# Designing an antibody against a Micrococcaceae glyoxalase

The target is a glyoxalase from Micrococcaceae, possibly one domain of the full protein. The site is largely helical, with neighboring loops and a strand at its edge.

Target sequence: MPSGEPYESAPAETEFGLGLHHVQLALPLGGEDACREFYVGVLGLTEVQKPLVLAARGGLWVRADNLEIHLGVEEDFRPQKKAHPGILVANIDALSHRLEAHGHALEWDANFPGMRRFYVWDNNGNRLEFLSPQARN

Starting antibody Fv, heavy and light variable domains: VH: EVQLVESGGGLVQPGGSLRLSCAASGFTSSDYIDHWVRQAPGKGLEWVARILSSNGYKRYADSVKGRFTISADTSKNTAYLQMNSLRAEDTAVYYCSRDEWGATIYRDVWGQGTLVTVSS VL: DIQMTQSPSSLSASVGDRVTITCRASQDGNFTVAWYQQKPGKAPKLLIYSDDKLQSGVPSRFSGSRSGTDFTLTISSLQPEDFATYYCQQRGRIPATFGQGTKVEIK

In silico complex, binder last:
């Protein structure tokens, strides 16, 4: 690897063929509309129908591109302060402007070498991280 | 030059219906949100409804939920507000507005407003 | 619902005055505030969004700030074209409520 540059290597392959199917987040009882406002109404994800056997639990599933998020109702919900998904974004500047225009403040962070990233919170207080590789000269 | 033009306002009896149109021109982004905002005579602004261009997601103020429907026809670059079961308290100037954004742009554009009067 | 309480409801000021208008949100949360100017018979015009970001084409005498649930619009040196009604609006939560408005009049 070139001296002074960020470390890059191919991911390890396993005999199991691991891949990420979805991320599970939580919401409070009755928090589904607040989630829809953010994930569907701001991020532009599509709500998909849950299997009928699971629909009675409440919550919602949202999907776009290669991203799927399941939002499940949690008794005594409190948003996690540290745990959060990191989501790759092709056009992070456009996403940041969309979020700000819809009334969501961003927390930009420069501490990840080689990445541009910001944090944002959904309407129930779950933290999300959006990031994009920084262009090299 | 970007522009929004409302039409379809007028006088209507309680219980009646109107459809407002918001014709957009000069916009270049596919990433925007259309709003309806109303203002009763001598009163402040009240948000009514919005629709997100990318997925058609809609939201309504409680005062109009179940009676009003926001929609869009992207082939005509026009948003609509279908107003049913109209009441005297729906009397207002109705504005449409568009927030349009991208990597380098943000525009907040309003139409001129169209008056809706609900009276016996 | 988040209620936005504007104060004062009206004020009188002279050209050159510093004018401050406040909105208070009924609760803290994940939202920001926009500020609009409206003249009689005209549509509202966006001045400030995301609490403190100046809209393109708006004079730099307008500024916005936030402290907790208190949001402030400041006009540093009032001009003749600034006599109007001003509204705050919270964005990020539905309904996207407006404040009641503040009328700025000639003293």
């Amino acid at each position: 690897m070139p001296s002074g540059e960020p470390y890059e290597s191919a991911p390890a392959e396993t005999e199991f063929g691991l891949g990420l199917h979805h991320v599970q987040l939580a919401l409070p009882l009755g928090g589904e509309d607040a989630c829809r406002e953010f994930y569907v109404g701001v991020l532009g994800l599509t709500e998909v129908q849950k299997p009928l056997v699971l629909a009675a639990r409440g919550g919602l599933w949202v999907r776009a591109d290669n991203l799927e998020i399941h939002l499940g109702v949690e008794e005594d919900f409190r948003p996690q302060k540290k745990a959060h998904p990191g989501i790759l974004v092709a056009n992070i500047d456009a996403l940041s402007h969309r979020l700000e225009a819809h009334g969501h403040a961003l927390e930009w962070d420069a501490n990840f070498p080689g990445m541009r990233r910001f944090y944002v919170w959904d309407n129930n207080g779950n933290r999300l991280e959006f990031l994009s590789p920084q262009a090299r000269n | 030059e970007v522009q929004l033009v409302e039409s379809g306002g007028g006088l209507v009896q309680p219980g009646g219906s109107l459809r407002l149109s918001c014709a957009a021109s000069g916009f270049t982004s596919s990433d925007y949100i259309d709003h309806w905002v109303r203002q009763a005579p001598g009163k402040g602004l009240e948000w009514v409804a919005r629709i997100l261009s990318s997925n058609g997601y809609k939201r309504y103020a409680d005062s109009v939920k179940g009676r009003f429907t926001i929609s869009a026809d992207t082939s005509k670059n026009t948003a609509y507000l279908q107003m049913n079961s109209l009441r005297a308290e729906d009397t207002a100037v109705y504005y449409c507005s568009r927030d349009e954004w991208g990597a380098t742009i943000y525009r907040d554009v309003w139409g001129q407003g169209t008056l809706v009067t609900v009276s016996s | 619902d988040i209620q936005m309480t504007q104060s004062p409801s009206s004020l009188s000021a002279s050209v050159g005055d510093r004018v401050t208008i406040t909105c208070r949100a009924s609760q803290d949360g994940n939202f920001t505030v926009a500020w609009y100017q409206q003249k009689p018979g005209k549509a509202p015009k966006l001045l400030i969004y995301s609490d403190d970001k100046l809209q393109s084409g708006v004079p730099s005498r307008f500024s916005g700030s936030r402290s907790g649930t208190d949001f402030t619009l400041t006009i540093s040196s009032l001009q003749p074209e600034d006599f109007a009604t001003y509204y705050c609006q919270q964005r990020g939560r539905i309904p996207a409520t407006f404040g009641q408005g503040t009328k700025v009049e000639i003293k």

Residues are numbered sequentially along each chain. Antibody residues are marked heavy or light, and all others belong to the target. Every structure and binding outcome here comes from computation rather than experiment. Each candidate is built on, and compared with, the best design so far, called the reference.

## Heavy R59T

Heavy R59T would impair recognition of the target. True?

Not true; recognition is predicted to improve. Heavy Arg59, in CDR-H2, only grazes Asp33 and Glu37, and threonine makes no steady contact. Heavy Asn55 also loses its hydrogen bond to the Gly44 backbone. These contacts do not explain the gain, though a smaller side chain may fit more easily here. This candidate becomes the reference.

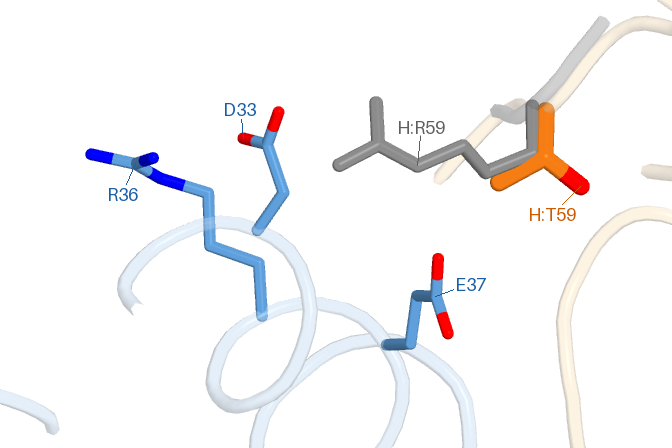
Heavy R59T near Asp33, Arg36 and Glu37, with the old side chain gray, the new one orange and target residues blue. The close-ups each come from a single predicted structure, whose polar contacts are dashed; a bond that most other predictions lack is treated as absent in the text.

## Light N30I

Is light N30I likely to strengthen binding?

No, it is predicted to be neutral. Light Asn30, in CDR-L1, hydrogen-bonds to the backbone of Trp121 and Asp122, whereas nonpolar isoleucine merely brushes that region. Heavy Asn55 regains its Gly44 bond, and heavy Tyr57 stops packing against Glu37. The asparagine's bonds appear dispensable or offset. The reference stays.

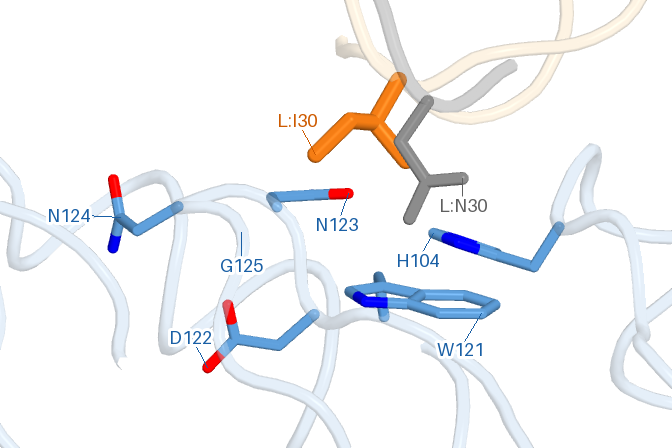
Light N30I beside His104 and the stretch from Trp121 to Gly125.

## Light G92D and R93S

What do light G92D and R93S do to affinity?

They lower predicted affinity sharply. In CDR-L3, light Gly92 shares a backbone hydrogen bond with His102, while light Arg93 lightly touches Glu37 and Asn123. The candidate cannot be placed reliably on the target, so its contacts are unknown. Aspartate may be hard to accommodate so close to the target backbone, but either replacement could be responsible. Both are discarded.

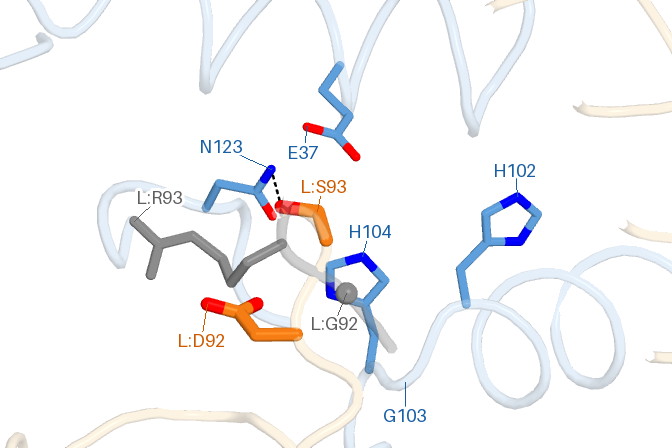
Light G92D and R93S with Glu37, His102, Gly103, His104 and Asn123.

## Light N30Q and R91K

What is the expected binding outcome of light N30Q with R91K?

Probably unchanged binding. The longer light Gln30 rests against Trp121, giving up the asparagine's bonds to the target backbone. In CDR-L3, light Arg91 hydrogen-bonds to the Ala101 backbone, while lysine keeps the charge but only skims Ala101 through Gly103. Light Thr32 gains a bond to the Gly103 backbone, which may help compensate. Neither replacement is kept.

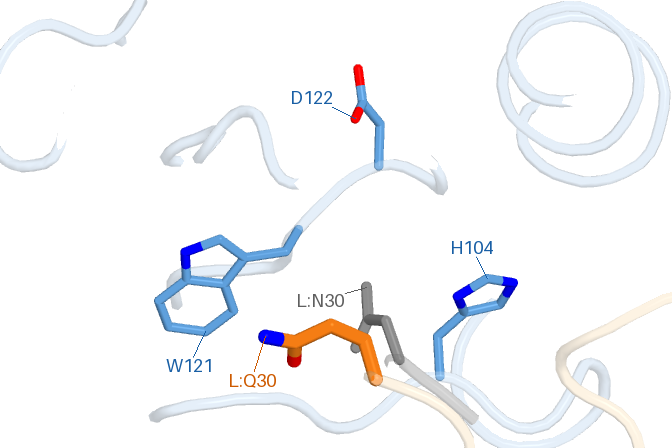
Light N30Q near His104, Trp121 and Asp122.

## Heavy A103R and light G92A

Do heavy A103R and light G92A make the antibody stick better?

Yes, modelled binding improves. Heavy Ala103, in CDR-H3, has a backbone hydrogen bond to His97; arginine instead lies against Asn91. Light Ala92 keeps glycine's bond with His102, adds packing against Gly103 and His104, and bonds to Asn123 through its backbone. Its methyl group plausibly fills a small gap.

Nearby, light Asn30 trades its Trp121 and Asp122 bonds for a backbone bond with Ala105, and light Arg91 settles against His102. The credit cannot be divided between the replacements, and both enter the reference.

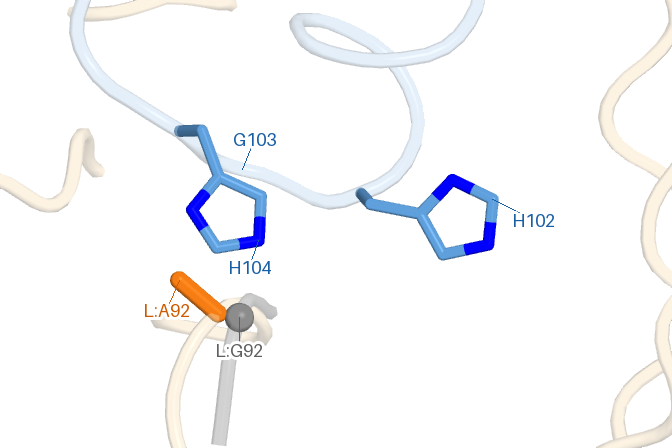
Light G92A beside His102, Gly103 and His104.

## Heavy S54T

Can I order heavy S54T without worrying about losing binding?

Going by the prediction, yes; binding should hold steady. Heavy Ser54, in CDR-H2, makes only glancing contact with Arg98. Threonine keeps the hydroxyl and adds a methyl group, yet engages no further. The reference is unchanged.

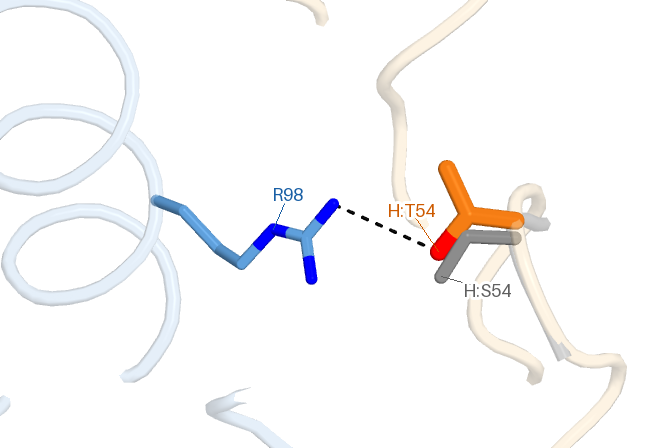
Heavy S54T near Arg98.

## Heavy L52D and R103A

Heavy L52D with R103A would impair recognition. True?

Not true; computed recognition improves. Heavy Leu52, in CDR-H2, sits loosely near Val40 through Val42, Arg98 and His102. Aspartate forms a salt bridge with Arg98 and a hydrogen bond to His102, so a carboxylate seems well matched to this spot. Heavy Ser54 now bonds to Arg98 too, while heavy Asp31 loses its salt bridge there.

Restoring heavy Ala103 exchanges the Asn91 packing for faint contact with His97. The aspartate offers the more obvious explanation, but it is not tested alone. Both replacements carry forward.

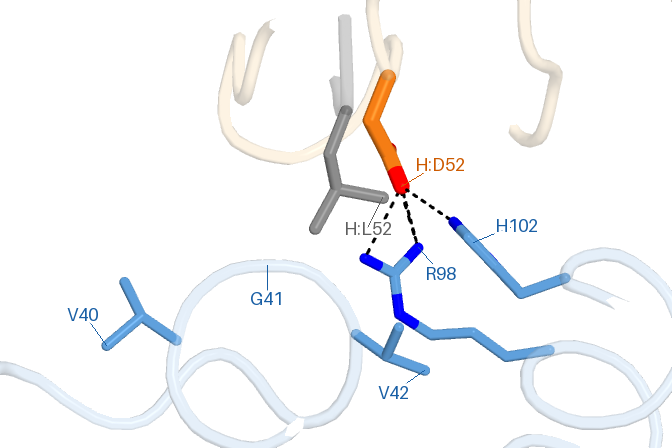
Heavy L52D among Val40, Gly41, Val42, Arg98 and His102.

## Heavy S54V and G102S

Are heavy S54V and G102S likely to strengthen binding?

No, the predicted effect is neutral. Heavy Val54 has no hydroxyl, so serine's bond to Arg98 disappears. Heavy position 102, in CDR-H3, just reaches His97 as either glycine or serine. Light Arg91 gains a bond to the Ala101 backbone and packing against Gly103, perhaps balancing the loss. The reference stands.

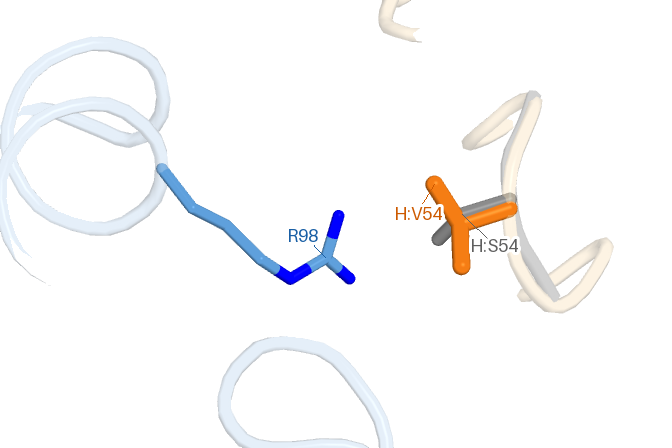
Heavy S54V next to Arg98.

## Light F31M and A92P

What do light F31M and A92P do to affinity?

They lower it in the model. Light position 31, in CDR-L1, is only marginally in contact with Gly103 and Ala105 either way. Light Pro92 still packs against Gly103 and His104 but loses alanine's backbone bonds with His102 and Asn123. Proline lacks a backbone NH and constrains the loop, making it the likelier cause, though the pairing leaves this unproven. Neither is retained.

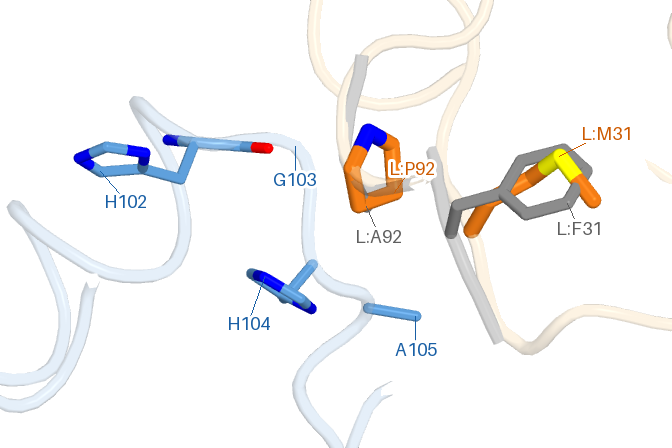
Light A92P and F31M beside His102, Gly103, His104 and Ala105.

## Heavy W101F and Y106F

What is the expected outcome of heavy W101F with Y106F?

Binding probably stays the same. In CDR-H3, heavy Phe101 covers His97, Arg98 and Ala101 as tryptophan does, and heavy Phe106 preserves tyrosine's packing on Ala101. This suggests that the rings matter more than the indole nitrogen or the hydroxyl. The reference keeps its tryptophan and tyrosine.

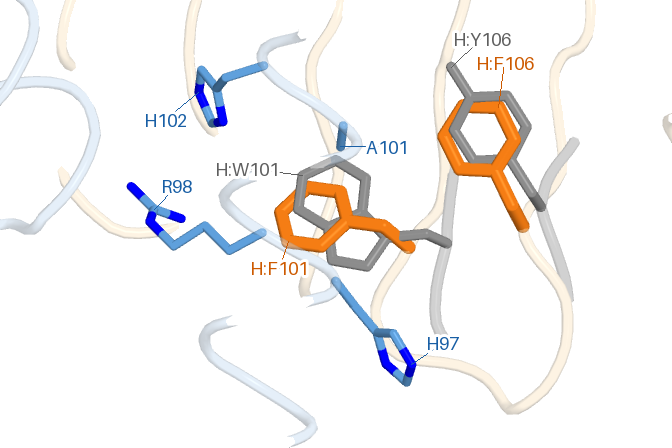
Heavy W101F and Y106F with His97, Arg98, Ala101 and His102.

## Heavy G102S and A103P

Do heavy G102S and A103P help the antibody stick?

No, predicted binding stays roughly where it was. Both CDR-H3 positions only skirt His97, before and after. With so little contact at stake, this part of the loop apparently tolerates even proline. The candidate is set aside.

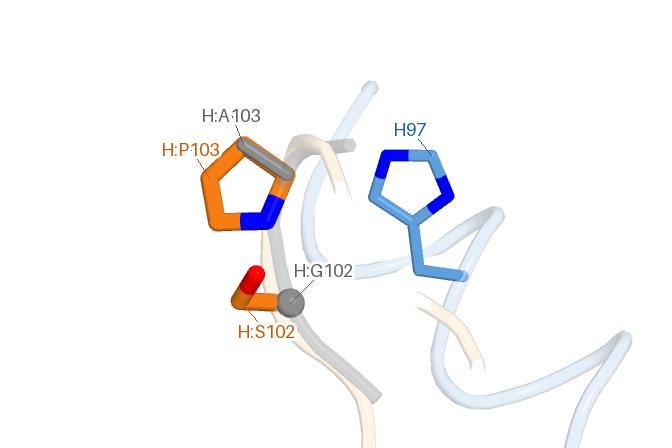
Heavy G102S and A103P near His97.

## Heavy T59H

Can I order heavy T59H without risking binding?

No, binding is expected to drop. Heavy Thr59 scarcely reaches Glu37, while histidine packs against it. However, heavy Tyr57 loses its own Glu37 packing, and heavy Asn55 loses its bond to the Val40 backbone. The ring may crowd its CDR-H2 neighbors, consistent with threonine also outperforming the larger arginine. Threonine stays.

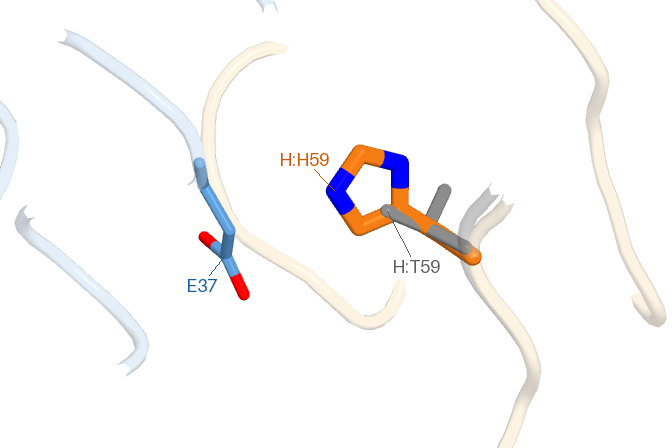
Heavy T59H beside Glu37.

## Heavy W101L

Heavy W101L would impair recognition. True?

True, according to the prediction. Heavy Trp101 spans His97, Arg98 and Ala101, but leucine packs only on Ala101. Heavy Asp31 recovers its Arg98 salt bridge and light Arg91 its Ala101 backbone bond, without making up the difference. Since phenylalanine preserves the packing, this helix face seems to need a broad, flat ring. The replacement is dropped.

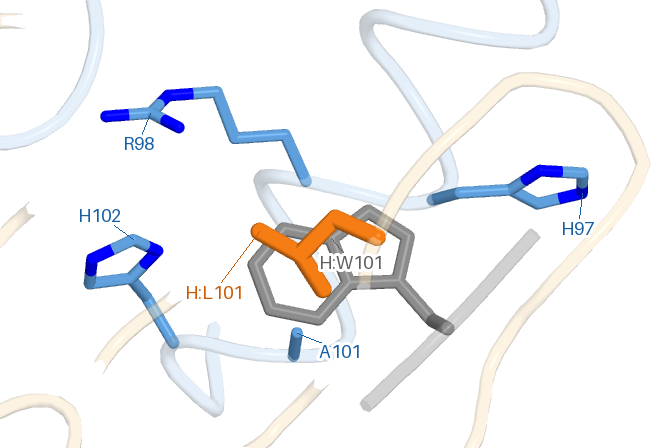
Heavy W101L with His97, Arg98, Ala101 and His102.

## Heavy R50E

Is heavy R50E likely to strengthen binding?

No, it is predicted to weaken it. Heavy Arg50, in CDR-H2, only brushes His102, and glutamate has no lasting target contact. So small a change in contact does not explain the decline, though reversing the charge might unsettle nearby loops. The reference keeps arginine.

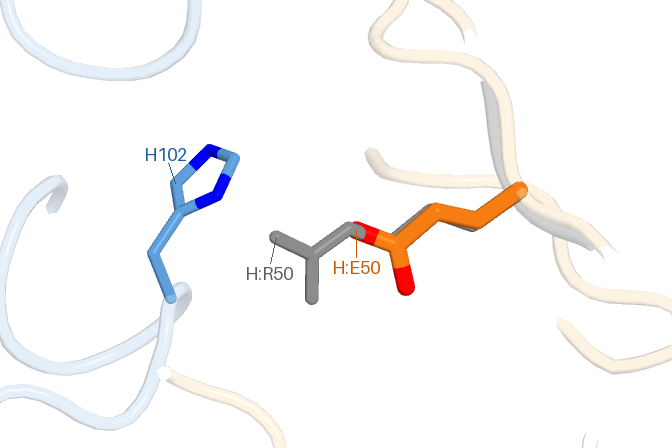
Heavy R50E near His102.

## The resulting design

The best design comes from the heavy L52D and R103A candidate. It differs from the start by heavy L52D, heavy R59T and light G92A. Its predicted binding is far better, and its interface is modelled with confidence.

Final sequences: VH: EVQLVESGGGLVQPGGSLRLSCAASGFTSSDYIDHWVRQAPGKGLEWVARIDSSNGYKTYADSVKGRFTISADTSKNTAYLQMNSLRAEDTAVYYCSRDEWGATIYRDVWGQGTLVTVSS VL: DIQMTQSPSSLSASVGDRVTITCRASQDGNFTVAWYQQKPGKAPKLLIYSDDKLQSGVPSRFSGSRSGTDFTLTISSLQPEDFATYYCQQRARIPATFGQGTKVEIK

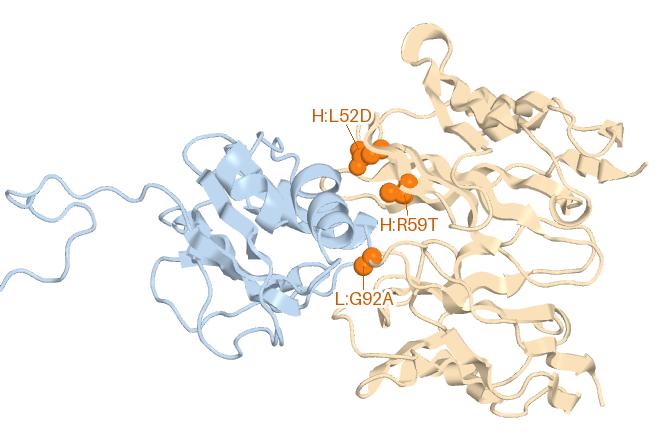
The final complex, with the target pale blue, the antibody pale orange and side chains that differ from the start as orange spheres.

## What this target wants from a binder

On the helix running from His97 to His102, the predictions favor an aromatic ring at heavy 101, with another at heavy 106 over Ala101. The best design also places aspartate at heavy 52, against Arg98 and His102, and a salt bridge from light Lys53 to Glu100.

Along the following loop, they favor a small residue with a free backbone NH at light 92, with alanine the best supported. Light Asn30 and Thr32 add backbone bonds. On the other helix, heavy Asn55, heavy Tyr57 and light Ile94 hold the Glu37 to Gly41 region, and compact threonine is preferred at heavy 59.

Light 30 and heavy 54, 102 and 103 appear tolerant of change. The predictions argue against histidine or arginine at heavy 59, leucine at heavy 101 and glutamate at heavy 50. They also disfavor light A92P with F31M and, most strongly, light G92D with R93S.